Client: The target is a dual specificity protein phosphatase from Batrachia.

Target sequence: MEGRAVSSTALTREDQSPTDSEPTLGELEKLLQSRRSSLSHHVDEVWPNLFLGDLATANNRYTLWKMGITHVLNVAHGNRYCEGNSEFYGANITYHGVPAYDLPDFDMSKYFYSASNFIHQAISTSGAKLLVHCVVGISRSATLVLAYLMIHQQLSLTQAIQKVQENRWVSPNRGFLQQLLRLDGELRKSRDHLGHNSLQHDMEITQKIELTFKK

Starting binder: QFSEEELERAERESRELIEQWRRENAEAGGMGITDREIIFLAVAEVAREHGIPFLVLMKLVRRAMQ

Predicted structure:
């Protein structure tokens, strides 16, 4: 009886905490209902020089000028009554459009890396400030901001949501959350194999990765 | 804090605005904005007008709409 318990216990995944490793969709939906944030403003700074806002903000060029916005990522590009395009903003604003719809079956993940690179390049530029927007500023645009925080700032999906929600309530639709969960899992596996979760376990993974890449 | 009357007024105004924008969106052919977005935009607008926290009003509107 006794030898089996030791063997089974040794195989248990104690190092995979259920509290923060891989959230479920239901846990994410509960997190999005957090009472720590609001939607009091049309636009909010959710990361240094990174602004998340709605269509009213994007259409108000005077407000954008006062804010010092130099870059715009329109995640509702080409939607009815979305006026944003290069001609609308002129030469002084660098414009990028993503023709997305706030529908669970819309594949936003096709844009995760290209949008994240645009965001990173924009806010890494001295003096630059970026508005990322859609119609409401809580789903399509929020999804790409979350992807950026995960890809370039190495936050987990949970951490990215918590960070954004310090300043603005966001609620990506259920399909976008599933796509972000997929990204989170992919990034976690990549980081875990190259990172240092534990000094003991890192040696085996790091050495295998170094042998693969050095050859 | 907000009185029950003020919350009920804001909830009613939200539902009226939602119905208005649903009609306008349907007349326009529906290519720009989803029903979910209409609900969030309307509730956010009314919440800002009344100074009510968005999630408080959103819960009331959801409850009223079932």
């Amino acid at each position: 009886m006794e030898g089996r318990a030791v063997s089974s216990t040794a195989l248990t995944r104690e190092d995979q905490s259920p509290t923060d490793s891989e959230p479920t969709l239901g846990e994410l939906e509960k997190l999005l209902q957090s009472r720590r944030s609001s939607l009091s403003h049309h636009v909010d700074e959710v990361w240094p020089n990174l602004f998340l806002g709605d269509l009213a903000t994007a259409n108000n060029r005077y407000t954008l000028w006062k804010m010092g916005i130099t870059h715009v990522l329109n995640v509702a590009h080409g939607n009815r009554y979305c006026e944003g395009n290069s001609e609308f903003y002129g030469a002084n604003i660098t414009y990028h459009g993503v023709p997305a719809y706030d529908l669970p079956d819309f594949d936003m993940s096709k844009y995760f890396y290209s949008a994240s690179n645009f965001i990173h390049q924009a806010i890494s530029t001295s003096g630059a400030k970026l508005l990322v927007h859609c119609v409401v500023g809580i789903s399509r645009s929020a999804t790409l901001v979350l992807a950026y925080l995960m890809i370039h700032q190495q936050l987990s999906l949970t951490q990215a949501i918590q960070k954004v929600q310090e300043n603005r309530w966001v609620s990506p639709n259920r399909g976008f959350l599933q796509q972000l969960l997929r990204l989170d899992g992919e990034l976690r596996k990549s980081r875990d194999h190259l990172g240092h979760n534990s000094l003991q376990h890192d040696m085996e993974i790091t050495q295998k990765i170094e042998l693969t890449f050095k050859k | 804090q907000f009185s029950e009357e003020e919350l009920e007024r804001a909830e009613r105004e939200s539902r009226e605005l939602i119905e208005q924008w649903r009609r306008e969106n349907a007349e326009a052919g529906g290519m720009g904005i989803t029903d979910r977005e209409i609900i969030f935009l309307a509730v956010a607008e009314v919440a800002r007008e009344h100074g009510i926290p968005f999630l408080v009003l959103m819960k009331l509107v959801r409850r009223a709409m079932q």

Consultant: All structures and effects on binding described here are computed predictions, not laboratory measurements.

Client: What happens to the binder with p.Asn25Val, p.Phe40Leu and p.Phe54Met, in helices 1, 2 and 3 respectively?

Consultant: Together they are expected to help, making this design the current lead. Both phenylalanines give way to more flexible hydrophobic side chains that still meet target Trp169. Position 40 trades target Ile138 for Val136, while position 54 trades target Leu39 for Ile138. Position 25 has no lasting contact either way. The nonpolar surfaces may fit better, but no single edit can take the credit.

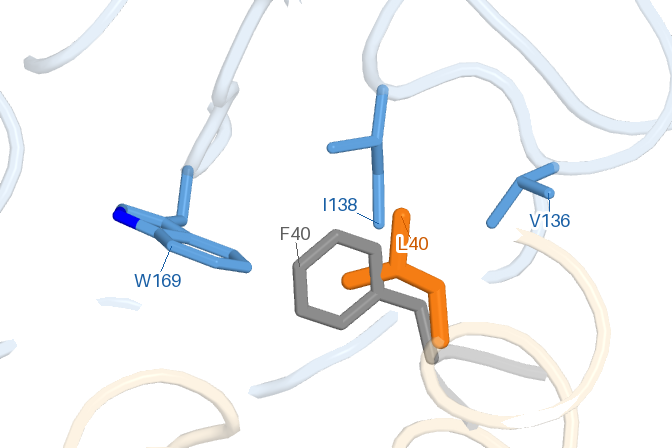
The p.Phe40Leu edit, with the old side chain gray, the new one orange, and target Val136, Ile138 and Trp169 blue. Each close-up shows one of several predicted models, with close polar atoms joined by dashes; some don't hold up in repeat predictions, and the text doesn't count them.

Client: Building on that, what about p.Leu55Glu in helix 3?

Consultant: It is expected to hurt, so the binder keeps Leu55, which rests against target Gln33 and Trp169. Glutamate retains the tryptophan contact and hydrogen-bonds to the backbone of target Arg36, but binder Met54 loses target Ile138 and binder Lys59 loses target Gln33. A charge may be unwelcome beside the aromatic ring.

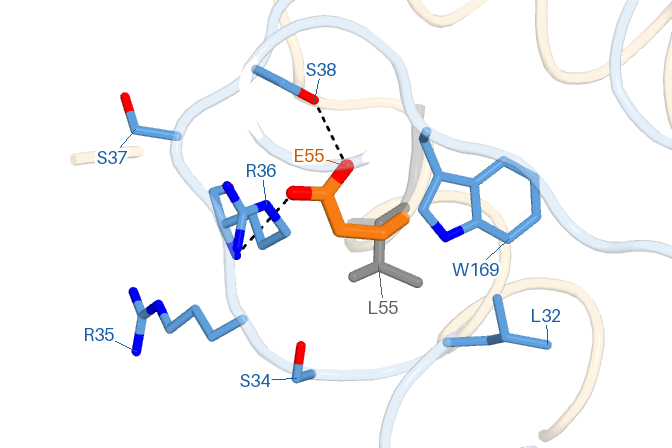
The p.Leu55Glu edit near target Arg36 and Trp169.

Client: And p.Val56Glu, next door?

Consultant: Binding is expected to stay about level, and the current lead stands. Valine has no stable target contact and glutamate only grazes target Ser37, which probably explains the indifference to charge.

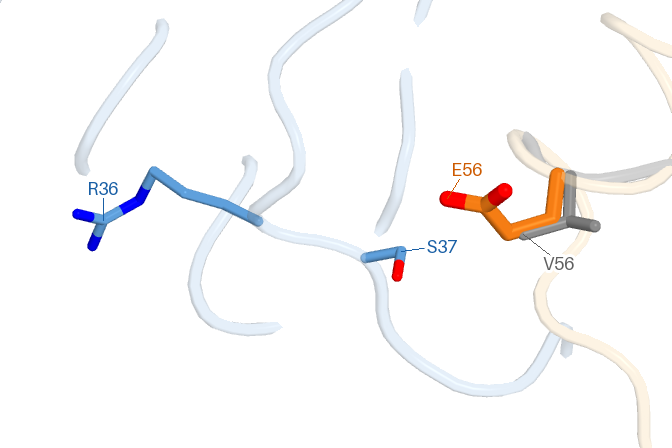
The p.Val56Glu edit beside target Arg36 and Ser37.

Client: How about p.Ala44Lys in helix 2, with p.Gly51Ala and p.Ile52Leu in the following loop?

Consultant: These are expected to hurt badly and are dropped. In the current lead, Ala44 skims target Ser40, and both loop residues skim target Leu39. The edited binder cannot be placed reliably, so there are no new contacts to identify a culprit.

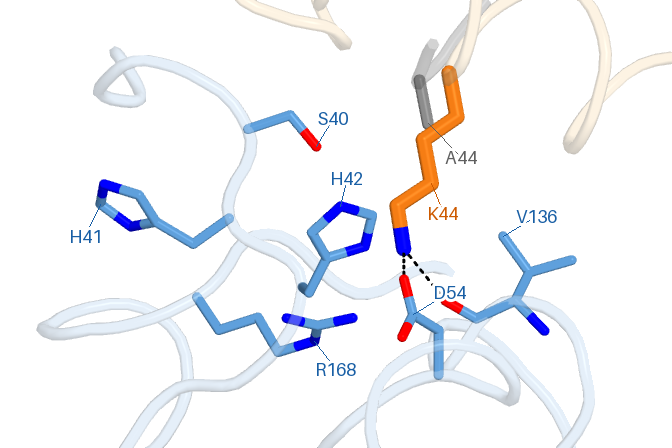
The p.Ala44Lys edit with target Ser40, His42, Asp54 and Arg168.

Client: What does p.Leu55Pro do?

Consultant: Proline is expected to help, and it joins the current lead. Like leucine, it lies against target Trp169, though the contact with target Gln33 goes. Binder Met31 gains target Tyr81. Binder Met54 and Lys59 lose the same contacts as with glutamate, so those losses alone cannot explain either outcome. Plausibly, proline suits the start of helix 3 while keeping the position nonpolar.

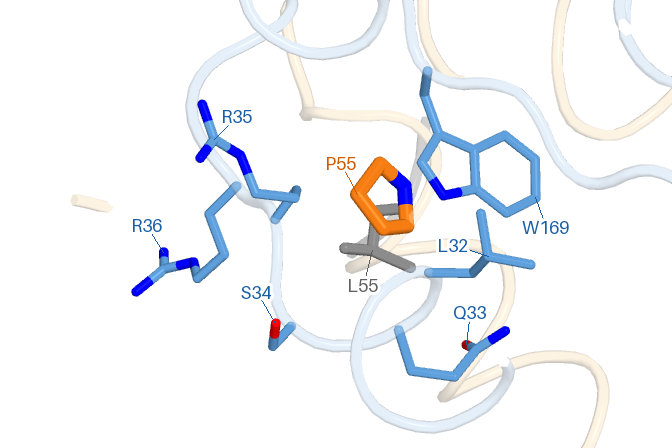
The p.Leu55Pro edit near target Gln33 and Trp169.

Client: What about p.Glu37Val in helix 2?

Consultant: It is expected to hurt severely, so glutamate stays. Binder Glu37 forms a salt bridge with target Arg140 and touches target Val136 and Asp102, despite the latter's matching charge. With valine, no dependable binding arrangement emerges, suggesting that the salt bridge anchors the binder.

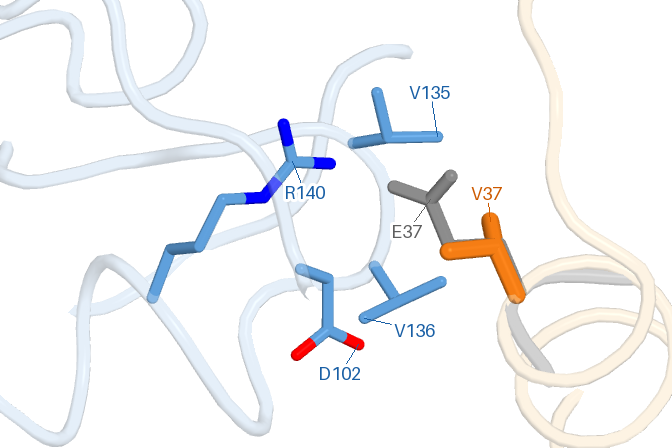
The p.Glu37Val variant laid onto the earlier pose, with target Asp102, Val136 and Arg140.

Client: And p.Glu37Gln together with p.Met54Gln?

Consultant: This pair is also expected to hurt greatly and is set aside. The binder's placement becomes uncertain. Glutamine resembles glutamate but lacks the charge to pair with target Arg140, and at position 54 it puts a polar amide where methionine meets target Trp169. Either change could be responsible.

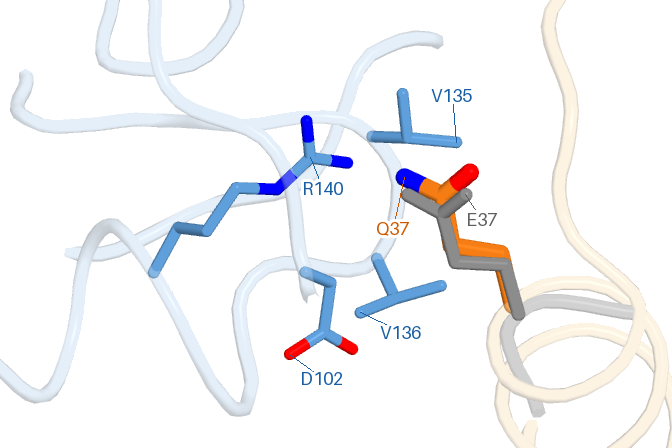
The p.Glu37Gln edit overlaid on the earlier pose, near target Asp102 and Arg140.

Client: Suppose p.Met54Gln comes with p.Met31Ser in the first loop and p.Ala47Phe in helix 2?

Consultant: The combination is expected to hurt sharply, leaving the current lead in place. Beforehand, binder Met31 lies against target Arg80 and Tyr81, and binder Ala47 brushes target Ser40. Afterwards, there is no trustworthy pose. Both designs containing Gln54 fare poorly, but neither isolates it.

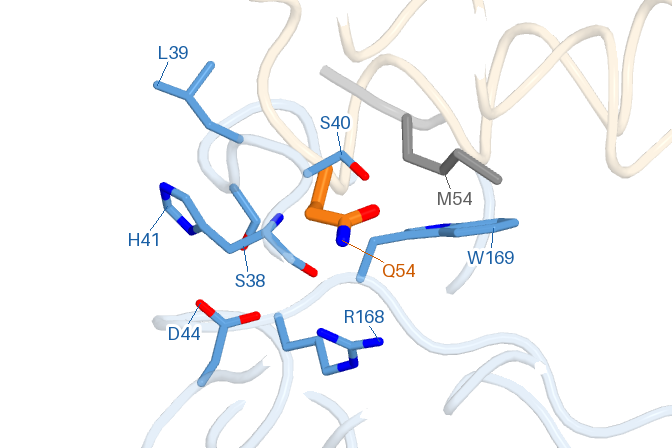
The p.Met54Gln edit with target Leu39, Arg168 and Trp169.

Client: What of p.Glu37Asp with the loop edit p.Gly51Lys?

Consultant: They are expected to help, and both enter the current lead. Aspartate keeps the salt bridge to target Arg140 and no longer presses against target Val136 or Asp102, although that acid remains close. Position 51 only grazes target Leu39, before and after. Binder Arg48 gains a hydrogen bond to target Ser40, and target Ile138 contacts binder Met54 instead of Leu40. The shorter acid may fit better, though its effect cannot be separated from the lysine's.

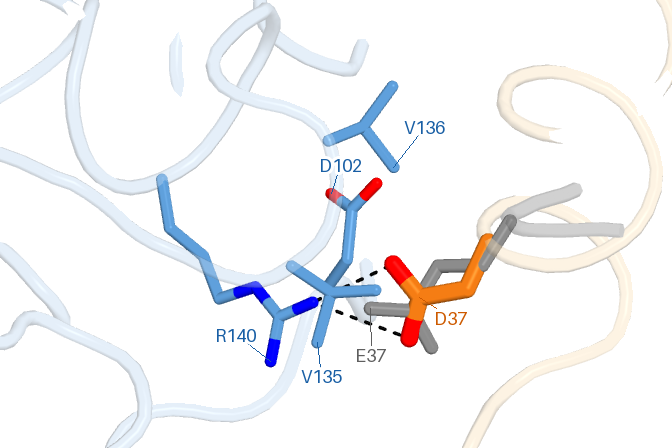
The p.Glu37Asp edit among target Asp102, Val136 and Arg140.

Client: How do p.Leu40Met and p.Leu41Trp fare in helix 2?

Consultant: They are expected to hurt, so both leucines remain. Between them, the leucines cover target Val135 and Val136. The edited binder sits differently, with Met40 against target Tyr81 and its Trp41 against target Asp54, Leu55, Ala56 and Val135. Tryptophan may be too bulky for the original fit.

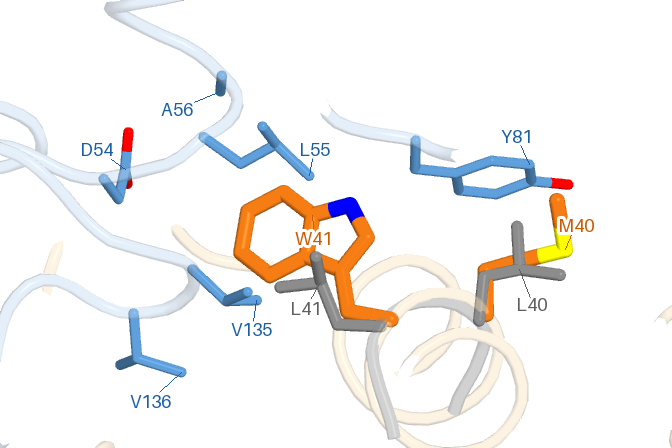
The p.Leu41Trp and p.Leu40Met edits, with the old binder laid onto the new pose, near target Asp54, Tyr81 and Val135.

Client: And p.Lys59Arg in helix 3?

Consultant: The expected effect is neutral, and the edit is not kept. Lysine has no persistent contact in the current lead, and arginine, with the same charge, scarcely reaches target Gln33.

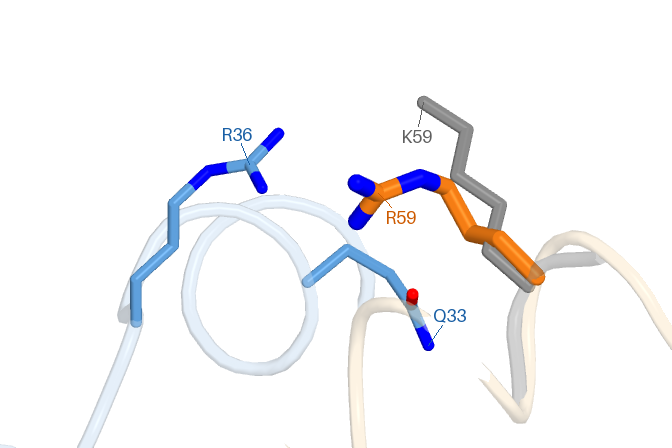
The p.Lys59Arg edit beside target Gln33 and Arg36.

Client: What if p.Met31Ala accompanies two reversions, p.Asp37Glu and p.Met54Phe?

Consultant: That is expected to hurt a great deal, and the current lead holds. Position 31 loses its backbone hydrogen bond to target Arg80 and nearly all its packing against target Arg80 and Tyr81. Glutamate keeps the salt bridge but again presses on target Asp102, while phenylalanine meets target Trp169 without Ile138. All three may contribute.

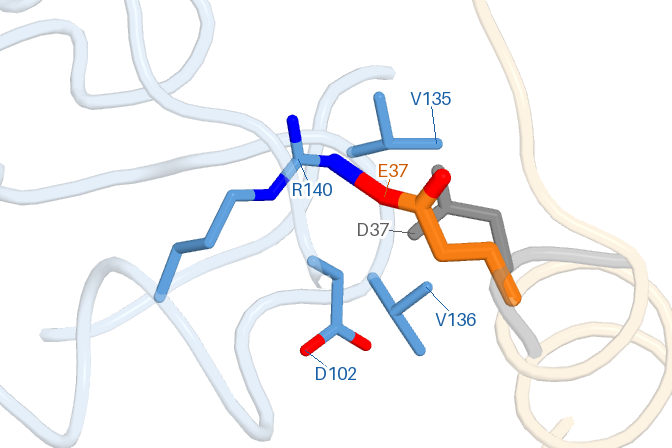
The p.Asp37Glu edit with target Asp102, Val136 and Arg140.

Client: What about p.Gly32Asp in the first loop, plus p.Ala44Lys and p.Val56Leu?

Consultant: These are expected to hurt substantially and are discarded. Where glycine only skims target Asn79 and Tyr101, binder Asp32 adds packing and hydrogen bonds. Binder Lys44 gains a salt bridge to target Asp54 but approaches the target's positive Arg168, and binder Leu56 makes no lasting contact. Meanwhile, binder Arg48 loses its hydrogen bonds to target Ser40 and His42. That loss and the repulsion may outweigh the gains.

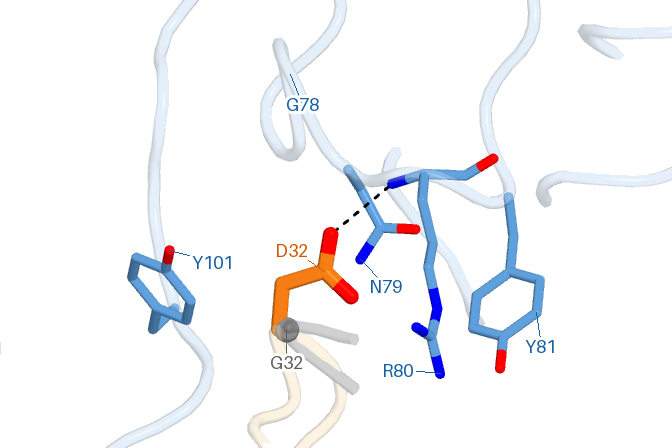
The p.Gly32Asp edit near target Asn79, Arg80 and Tyr101.

Client: And p.Thr34Ile in that loop, with p.Ala47Lys?

Consultant: The pair is expected to hurt heavily, so neither carries forward. Binder Thr34 nestles against target Asp102 and Leu103, while binder Ala47 has no steady partner. The new design finds no reliable placement. Isoleucine may suit the neighbouring acid less well than a small polar residue does, but the lysine could also be responsible.

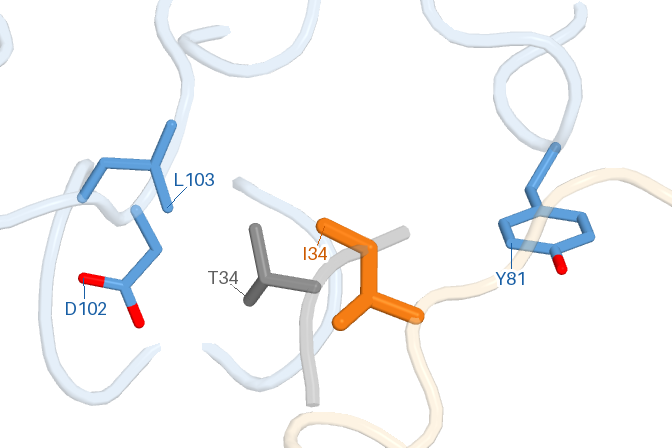
The p.Thr34Ile edit with target Tyr81, Asp102 and Leu103.

Client: What do p.Trp21Tyr and p.Ala28Ser in helix 1 do alongside p.Lys59Arg?

Consultant: They are expected to make little difference, so the current lead is unchanged. Position 21 still has no stable contact, and binder Ser28 gains a hydrogen bond to target Tyr81. However, binder Arg59 nears the target's like-charged Arg35, and binder Met54 loses target Ile138. The effects may cancel.

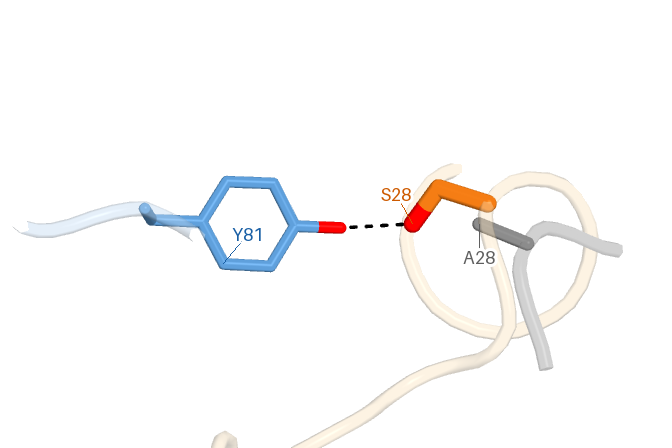
The p.Ala28Ser edit beside target Tyr81.

Client: Which design comes out best overall?

Consultant: The one carrying p.Asn25Val, p.Glu37Asp, p.Phe40Leu, p.Gly51Lys, p.Phe54Met and p.Leu55Pro. Together these are expected to help greatly relative to the start, and the interface is predicted with confidence.

Its sequence: QFSEEELERAERESRELIEQWRREVAEAGGMGITDRDIILLAVAEVAREHKIPMPVLMKLVRRAMQ

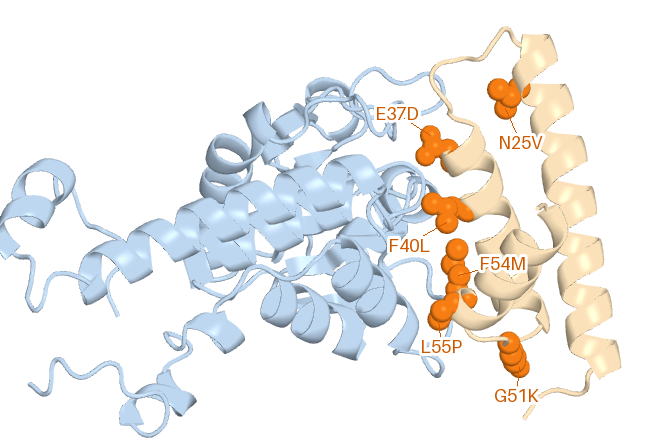
The whole final complex, with the target pale blue, the binder pale orange, and side chains that differ from the start as orange spheres.

Client: So what does this target want from a binder?

Consultant: The predictions favor a helix 2 that combines charged anchors with modest hydrophobic side chains. An acid at 37, aspartate in the best design, pairs with target Arg140. Binder Arg36 pairs with target Asp102, and binder Arg48 hydrogen-bonds to target Ser40 and His42, though neither arginine is varied. Leucines at 40 and 41 cover target Val135 and Val136.

On one flank, the favored binder has nonpolar Met54, Pro55 and Met58 around target Trp169. On the other, it sets Met31 against target Arg80 and Tyr81, and its Thr34 against target Asp102 and Leu103.

Single edits argue against replacing the acid at 37 with valine or placing glutamate at 55. Combined edits caution, less specifically, against lysine at 44, bulk at 41 or 47, glutamine at 37 or 54, and shortening Met31.